Biochemist: The target is GM23030, from the melanogaster group: MMQSNRMTTTLKMTNLLLAVACAAVLMGSATADEEEVSMTVDEVVELIEPFGEGCTPKPEREHIVEMVLNKEDAKHESKCFRHCMLEQFELMPEGQLQYNEDKTVDMINMMFPDREDDGRRIIKTCNEQLKAEQDKCEAAHGIAMCMLREMRSSGFKIPEVKE

The starting design is a 69-residue minibinder: NPFFFPNYSPNDYILLGKRILKLRRKYGVSIEQVAEAYMEAAEEFSDPEEIYERADEILSEKYPPVEEQ

This is the structural model for those sequences.
């Protein structure tokens, strides 16, 4: 049926935009003196704003900016936007309070090939550290902040973002 | 696999994102409309440069450029 083809095309478009958004969030917020293939914060926000349209609460631009900058002291709405995106990526499936290890490792391995063992250790560690958290928005945020700290201390080249 | 171009490096996806934004601004359309043109172009070509050029062509046939002088 034509509906089946249209659904497949819609899934491909979602996957395209999610892959671009993932790469941009993890790599494209580098300083202006990084590689020529980097994105400004405003460019990253412009790309990922559509993912906020289906989110509850719907994020304001400032909340999207906070997530892009990985602000540790982010507002609750920013933490909820991160969770909403992780749900859309299937990295934090509906009803779960932890990151899916295999899918998270796949995402990390795309960005940092040859680091699979370190990536898997880090997500296991961070899922364990936040295991008592019962709020999905706080869990999404806290695990992400833990992972960023652990990845930097393990030698992953994650740029510090300038405002 | 959640990624549309599984053989792309992270830099390839960043360049793709910048090109999507460039085409969005050029034609005054939504991100989704640009992505649709890219999906159509990717059915015809595998090379990233050819896909970008074809997506630009597809959009130009549907929408007048807003930045044309």
């Amino acid at each position: 049926m034509m509906q089946s083809n249209r659904m497949t095309t819609t899934l491909k478009m979602t996957n395209l935009l999610l892959a671009v958004a993932c790469a941009a969030v993890l790599m494209g917020s580098a300083t202006a003196d990084e590689e020529e293939v980097s994105m400004t914060v405003d460019e990253v926000v412009e790309l990922i704003e559509p993912f906020g349209e289906g989110c509850t609460p719907k994020p304001e631009r400032e909340h999207i900016v906070e997530m892009v900058l990985n602000k540790e002291d982010a507002k609750h709405e920013s933490k909820c936007f991160r969770h909403c995106m992780l749900e859309q990526f299937e990295l934090m499936p509906e009803g779960q309070l932890q990151y899916n290890e295999d899918k998270t490792v796949d995402m990390i391995n795309m960005m940092f090939p040859d680091r699979e063992d370190d990536g898997r250790r880090i997500i296991k560690t961070c899922n364990e550290q936040l295991k008592a958290e019962q709020d999905k928005c706080e869990a999404a945020h806290g695990i992400a902040m833990c992972m960023l700290r652990e990845m930097r201390s393990s030698g992953f080249k994650i740029p510090e973002v300038k405002e | 696999n959640p990624f549309f171009f599984p053989n792309y490096s992270p830099n390839d996806y960043i360049l793709l994102g910048k090109r999507i934004l460039k085409l969005r601004r050029k034609y005054g359309v939504s991100i989704e409309q640009v992505a649709e043109a890219y999906m159509e172009a990717a059915e015809e070509f595998s090379d990233p440069e050819e896909i970008y050029e074809r997506a630009d062509e597809i959009l130009s046939e549907k929408y007048p450029p807003v930045e044309e002088q």

What does the site look like?

Structural biologist: It is largely helical and hydrophobic. The binder's opening loop rests against target Leu16, Ala19, Met107 and Met110. Its first helix runs past target Val20, Met27 and the Val37 to Met39 loop, reaching the acidic Glu43 and Glu46. Its second helix covers target Lys12, Met13, Leu17 and Pro50. All structures and binding effects here are computed, not measured.

Biochemist: The start is our current lead. Would a binder carrying p.Phe5Asn/p.Ile14Arg outcompete it?

Structural biologist: Plausibly not; they are predicted to be evenly matched. Asn5 loses the ring's contact with target Leu16, and binder Phe3 also disengages. Arg14 still lies against target Met27, Val37 and Met39 and adds a hydrogen bond to the Val37 backbone, which may offset those losses. The lead stays.

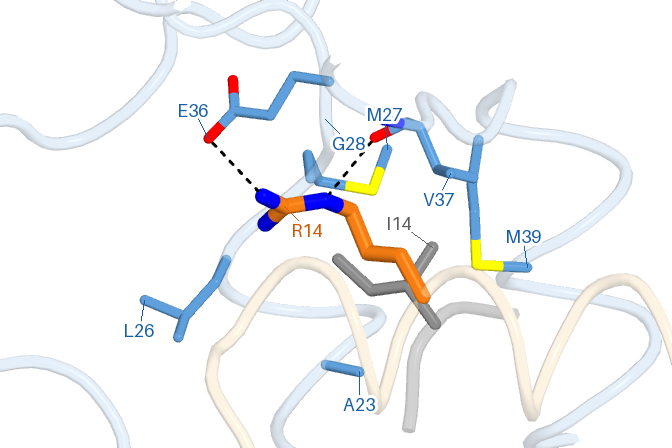
Binder p.Ile14Arg near target Met27, Val37 and Met39, with the old side chain gray, the new one orange and target residues blue. Here and below, any dashes link polar atoms that lie close in one sampled model; a bond that most other predictions lack is treated as absent in the text.

Biochemist: Does p.Asn11Arg/p.Ala42Gly leave binding unchanged?

Structural biologist: No, predicted binding goes up. Asn11 only grazes target Val37, while Arg11 also brushes Ala32 and Glu35, where its positive charge may help. Position 42 has no lasting contact either way. Binder Leu16 now meets target Leu16, and binder Ile31 meets target Leu47. Neither mutation can be credited alone, and both enter the current lead.

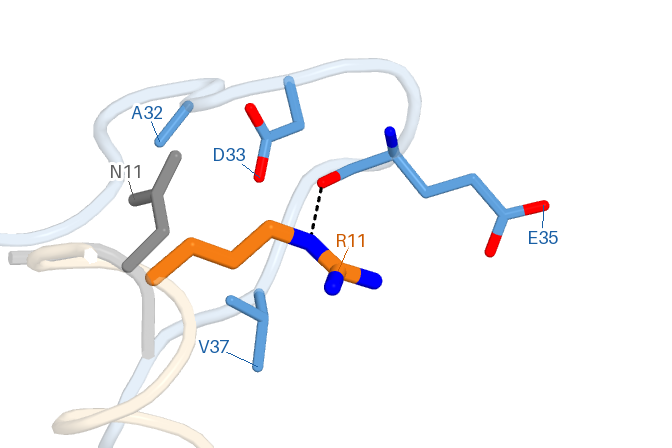
Binder p.Asn11Arg near target Ala32, Asp33, Glu35 and Val37.

Biochemist: Is p.Phe4Pro/p.Asn7Gly likely to gain or lose affinity?

Structural biologist: It is predicted to gain. In the current lead Phe4 has no stable contact, whereas Pro4 sits against target Asn15 and Leu16. Position 7 stays off the target. Binder Phe3 adds target Leu18, and binder Ile14 adds target Gly28 and Met39. A rigid proline and a flexible glycine may together help the loop settle. Both are carried forward.

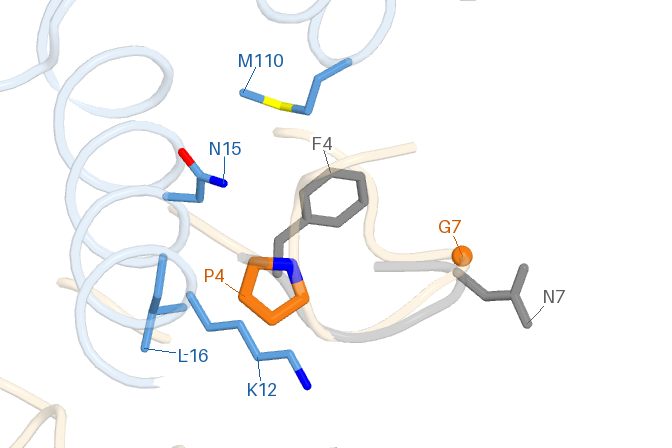
Binder p.Phe4Pro/p.Asn7Gly with target Lys12, Asn15, Leu16 and Met110.

Biochemist: Would p.Arg11Glu/p.Ile14Asp bind less well than this new lead?

Structural biologist: Yes, far less well by prediction. Ile14 spans target Ala23, Met27, Gly28 and Val37 to Met39. Asp14 hydrogen-bonds to the backbone of target Ser38 and Met39 but gives up most of that packing. Glu11 leaves target Glu35 and Val37 and just skims Met27. Lost hydrophobic cover and added negative charge near an acidic loop could both contribute.

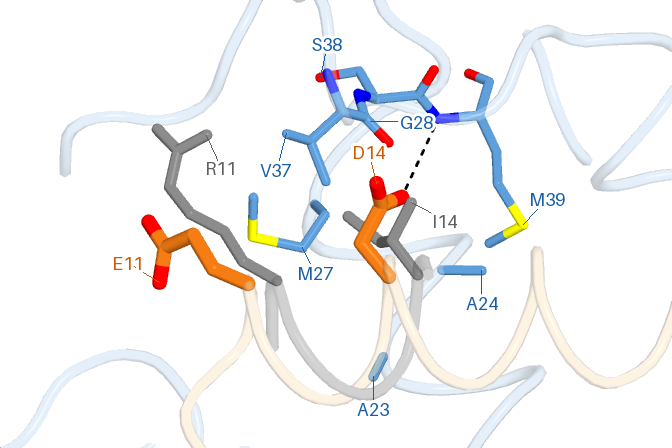
Binder p.Arg11Glu/p.Ile14Asp with target Met27, Val37, Ser38 and Met39.

Biochemist: Is p.Glu32His/p.Met39Val worse at binding than the current lead?

Structural biologist: Yes, it is modelled as much worse, and the binder docks differently. On its second helix, position 32 trades target Met13 for Leu17 and Glu90, while position 39 trades target Lys12 and Leu16 for Thr9 and Met13. Short, branched valine may not reproduce methionine's fit, but the histidine could matter as much.

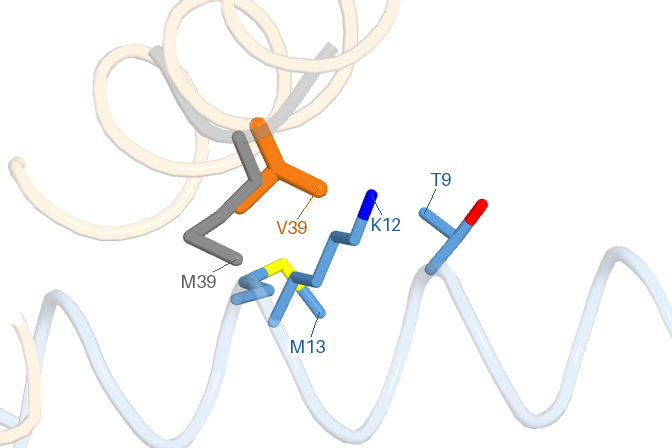
Binder p.Met39Val near target Thr9, Lys12 and Met13, with the old binder laid onto the new pose.

Biochemist: Would p.Phe5Leu/p.Glu36Phe outcompete the current lead?

Structural biologist: No, it is expected to lose badly. Leu5 still touches target Leu16, and Phe36, on the second helix, keeps target Met13. However, binder Pro2 loses its backbone hydrogen bond to target Asn15, and binder Ile14 loses target Met39. These modest changes don't fully explain so large a drop.

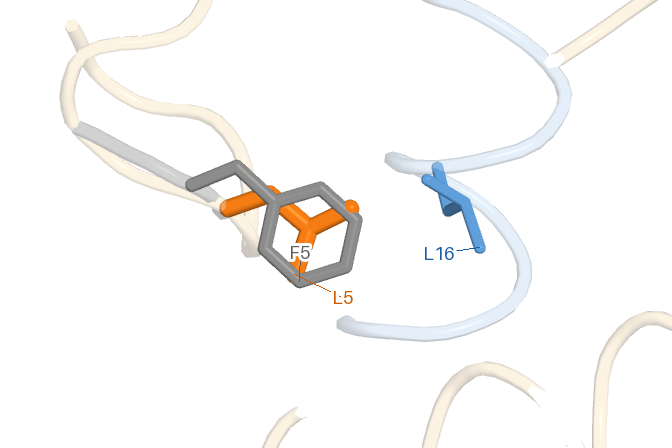
Binder p.Phe5Leu beside target Leu16.

Biochemist: Does p.Phe3Tyr/p.Phe5Tyr leave binding unchanged?

Structural biologist: No, computed binding goes down. Each loop ring gains a hydroxyl. Tyr3 keeps target Leu18, Asp106, Met107 and Met110 but loses Asn15 and Ala19, while Tyr5 stays on target Leu16. Burying a hydroxyl without a partner is costly, which may be the trouble on this mostly nonpolar surface.

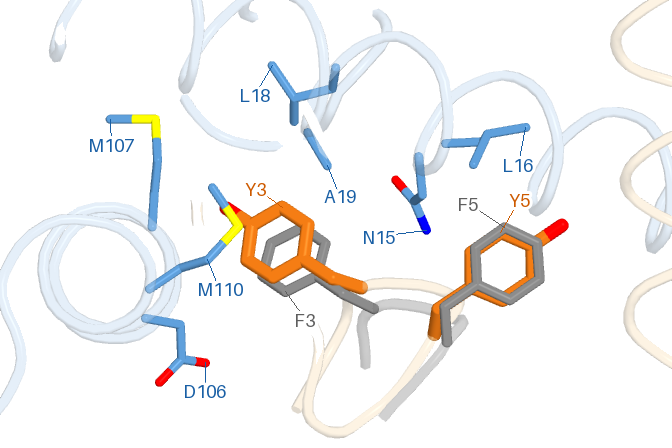
Binder p.Phe3Tyr/p.Phe5Tyr with target Leu16, Leu18, Met107 and Met110.

Biochemist: Assess whether p.Ile31Val/p.Glu32His is likely to gain or lose affinity.

Structural biologist: A large loss is predicted. In the current lead, Ile31 rests on target Leu47 and Pro50, and Glu32 on target Met13. Valine removes a carbon and histidine removes a negative charge. The variant cannot be placed reliably on the target, so there are no new contacts to interpret.

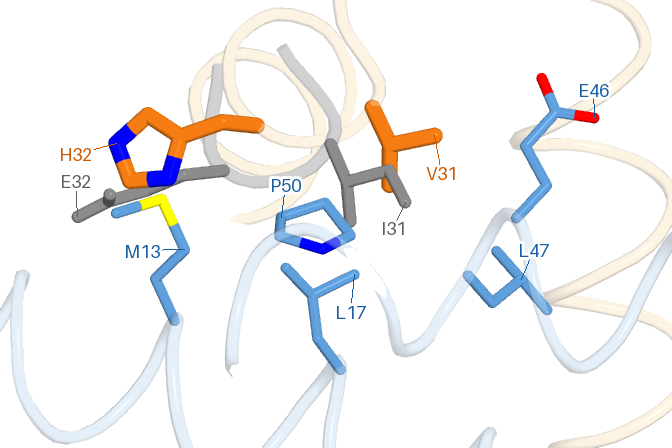
Binder p.Ile31Val/p.Glu32His with target Met13, Leu47 and Pro50.

Biochemist: Would p.Leu16Ile/p.Glu68Gly bind less well than the current lead?

Structural biologist: Yes, less well as modelled. Ile16, on the first helix, keeps target Val20 and adds target Leu16, while position 68 in the tail stays unengaged. Despite other gains along the helices, binder Phe3 loses target Asn15, Leu18 and Asp106. Helix contacts may be coming at the loop's expense.

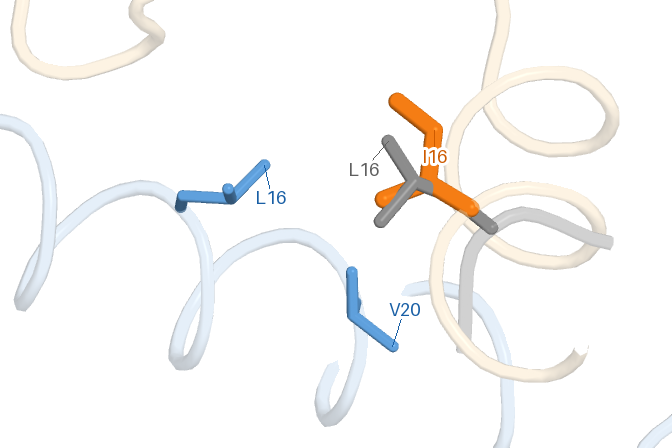
Binder p.Leu16Ile beside target Leu16 and Val20.

Biochemist: Is the p.Ile14Val/p.Glu32His design worse at binding?

Structural biologist: Yes, far worse in the prediction, with no dependable docking. Valine has less bulk to fill Ile14's place between target Met27 and the Val37 to Met39 loop, and His32 changes the side chain facing target Met13. Every design with p.Glu32His fares very poorly, which casts suspicion on it, though it never appears alone.

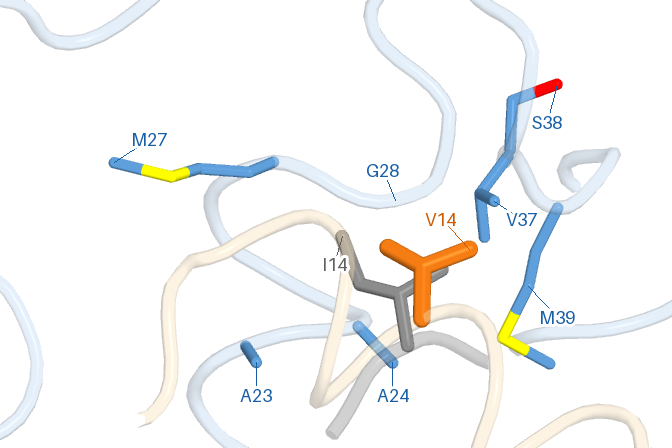
Binder p.Ile14Val near target Met27, Val37 and Met39, with the variant laid onto the earlier design's pose.

Biochemist: Would p.Lys18Met/p.Met39Leu outcompete the current lead?

Structural biologist: No, it is predicted to lose by a wide margin. Lys18, on the first helix, makes a salt bridge with target Glu43 and a hydrogen bond to the Ser38 backbone. Methionine keeps neither, and the binder sits differently, with Met18 among target Val25, Leu47, Ile48, Phe51 and Phe89. Leu39 exchanges target Lys12 and Leu16 for Met13, Thr14 and Leu17. The lysine's polar contacts may help fix the orientation.

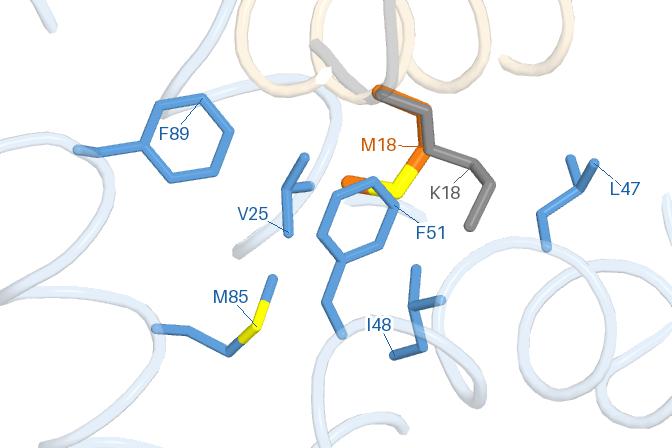
Binder p.Lys18Met near target Leu47, Phe51 and Phe89, with the old binder laid onto the new pose.

Biochemist: Does p.Tyr13Phe/p.Leu16Phe leave binding unchanged?

Structural biologist: No, modelled binding falls sharply. Tyr13 covers target Leu16, Ala19, Val20 and Met110, but Phe13 retains only the last two. Phe16 keeps target Val20 and adds Leu17. Binder Pro2 lets go of target Asn15 and Asp106, and binder Pro10 of target Met111. The missing hydroxyl or the added bulk may disturb how the first helix sits.

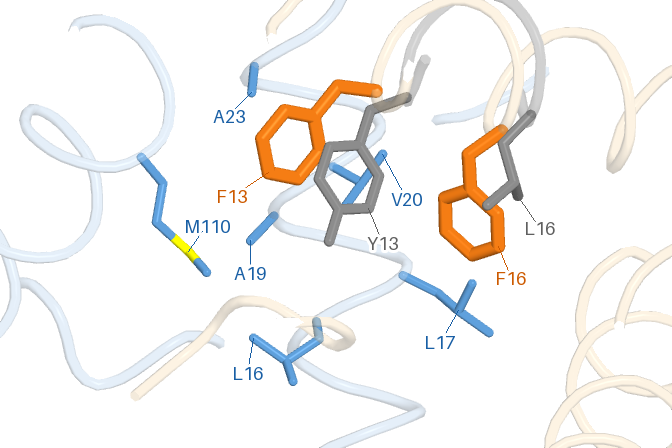
Binder p.Tyr13Phe/p.Leu16Phe with target Leu16, Leu17, Val20 and Met110.

Biochemist: Is p.Arg25Met/p.Ile31Met likely to gain or lose affinity?

Structural biologist: It is expected to lose a great deal. Met31 keeps target Leu47 and Pro50 and adds Leu17. But Met25 lacks arginine's glancing contact with target Glu46, and neighboring binder Arg24 loses its salt bridge to that glutamate. Weaker charge pairing may outweigh the extra packing.

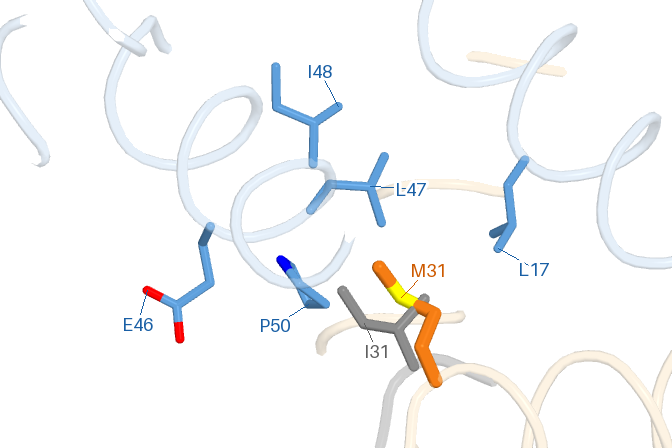
Binder p.Ile31Met near target Leu17, Leu47 and Pro50.

Biochemist: Would p.Arg11Glu/p.Arg24Pro bind less well than the current lead?

Structural biologist: Yes, predicted binding is much weaker, and no trustworthy pose emerges. Proline cannot make Arg24's salt bridge with target Glu46 and tends to break helices. Glu11 puts a negative charge where arginine approaches target Glu35. Either could plausibly do harm.

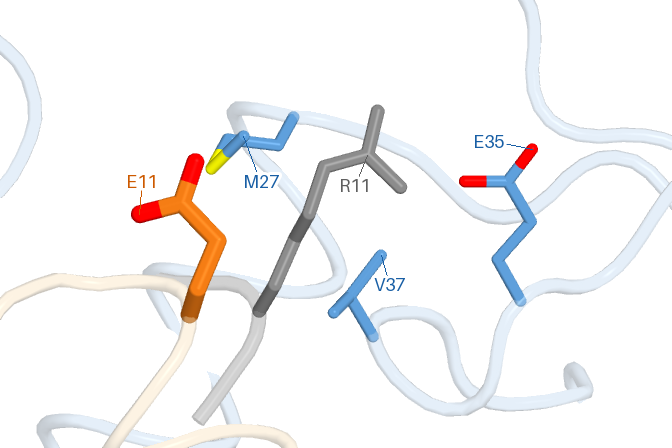
Binder p.Arg11Glu with target Met27, Glu35 and Val37.

Biochemist: Is p.Arg11Asn/p.Met39Glu worse at binding?

Structural biologist: Yes, it is computed to be far worse, with a shifted pose. The restored Asn11 lies on target Val37, without reaching Glu35. Glu39 keeps target Lys12, though with no salt bridge, and swaps Leu16 for Leu11. The binder's opening loop also loses target Asn15 and Leu18. A carboxylate probably suits methionine's greasy patch poorly.

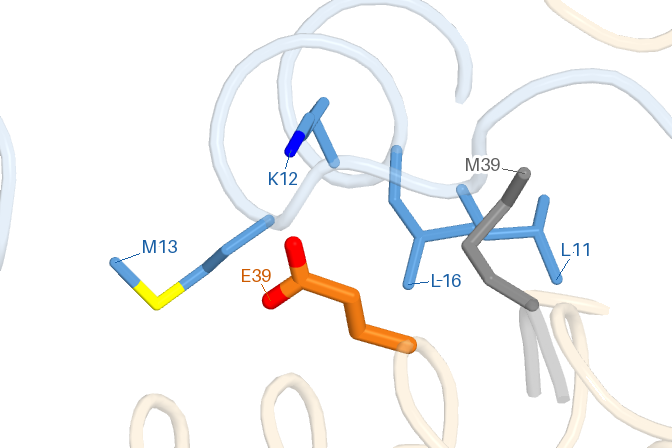
Binder p.Met39Glu near target Leu11, Lys12, Met13 and Leu16.

Biochemist: Would p.Phe3Val/p.Leu21Glu outcompete the current lead?

Structural biologist: No, the prediction puts it far behind, with its placement uncertain. Valine is probably too small to bridge target Leu18, Ala19, Met107 and Met110 as Phe3 does. Leu21, on the first helix, lies against target Glu43, Glu46 and Leu47, so a glutamate there would likely be repelled.

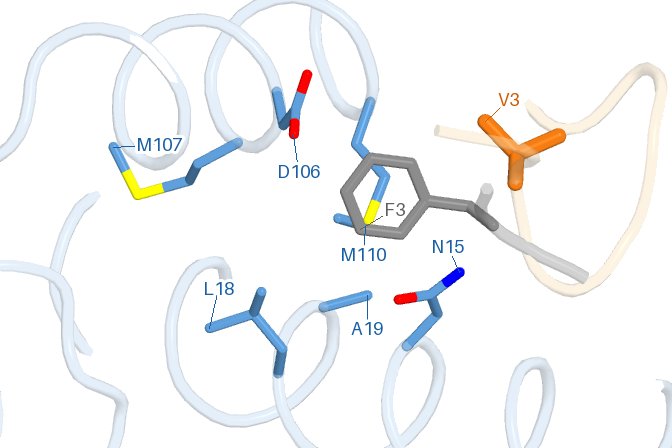
Binder p.Phe3Val with target Leu18, Ala19, Met107 and Met110.

Biochemist: Does p.Phe3Glu/p.Ile14Val leave binding unchanged?

Structural biologist: No, predicted binding drops steeply. Phe3's broad contact shrinks to Glu3 grazing target Met110, and binder Pro2 loses target Asn15 and Asp106. Val14 holds target Ala23, Met27, Val37 and Ser38 but not Gly28 or Met39. Both mutations remove hydrophobic surface, which likely explains the fall.

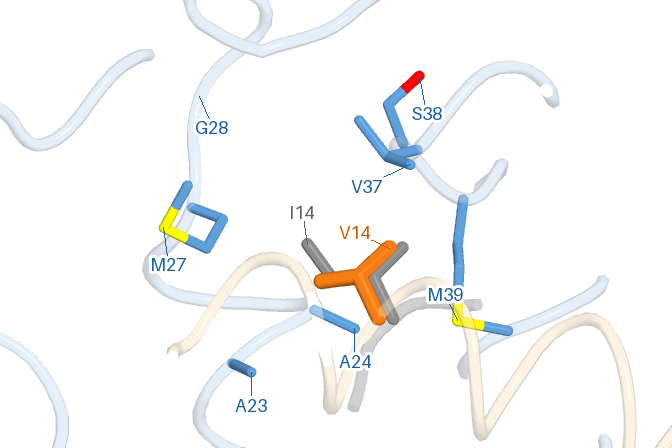
Binder p.Ile14Val near target Ala23, Met27, Val37 and Ser38.

Biochemist: Assess whether p.Ile31Ser/p.Met39Trp is likely to gain or lose affinity.

Structural biologist: It is modelled to lose heavily. Small, polar Ser31 touches target Leu17 instead of Leu47 and Pro50. Trp39, for all its size, keeps target Lys12 but loses Leu16. Binder Arg24 gains a hydrogen bond to the target Glu46 backbone, apparently too little to make up for the second helix's poorer fit.

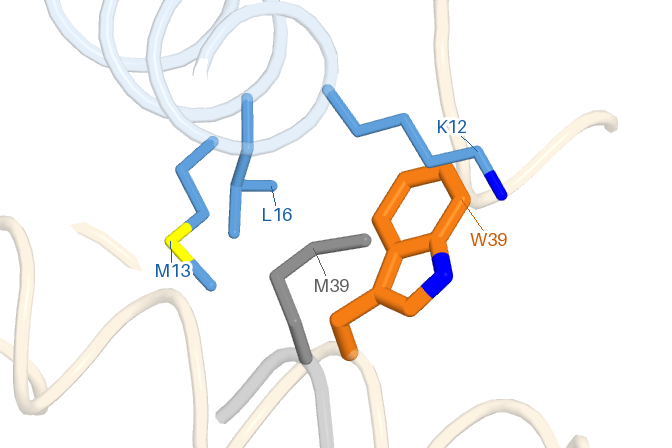
Binder p.Met39Trp near target Lys12, Met13 and Leu16.

Biochemist: Which design is best overall?

Structural biologist: The one carrying p.Phe4Pro/p.Asn7Gly/p.Asn11Arg/p.Ala42Gly, which has a confidently modelled interface and is predicted to bind far better than the start. Its sequence is: NPFPFPGYSPRDYILLGKRILKLRRKYGVSIEQVAEAYMEAGEEFSDPEEIYERADEILSEKYPPVEEQ

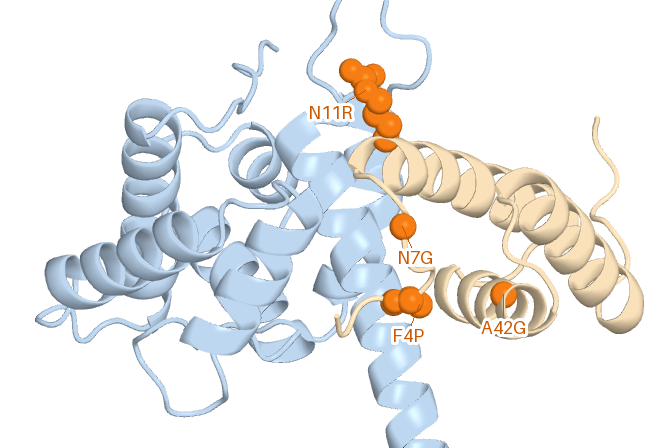
The whole final complex, with the target pale blue, the binder pale orange and side chains that differ from the start as orange spheres.

Biochemist: So what does this target want from a binder?

Structural biologist: The mutations come in pairs, so single-position preferences are inferences. In the binder's opening loop, the predictions favor Pro4 with Gly7, a Pro2 backbone hydrogen bond to target Asn15, and phenylalanines at 3 and 5 over target Met107, Met110 and Leu16.

On the first helix, they favor Tyr13 and Leu16 over target Val20, Ile14 against the target's Val37 to Met39 loop, and Leu21 on target Leu47. Positive residues face the target's acids: Lys18 pairs with Glu43 and Arg24 with Glu46, while Arg11 and Arg25 lie at the edges. On the second helix, they favor Ile31 on target Leu47 and Pro50, Glu32 and Glu36 beside target Met13, and flexible Met39 on target Lys12 and Leu16.

They disfavor designs with acids at binder positions 3, 11, 14 or 21, histidine at 32, proline at 24, or replacements for Lys18, Ile31 or Met39. At position 14, long arginine appears tolerated in the starting design, whereas the designs with shorter side chains there are predicted to bind much less well.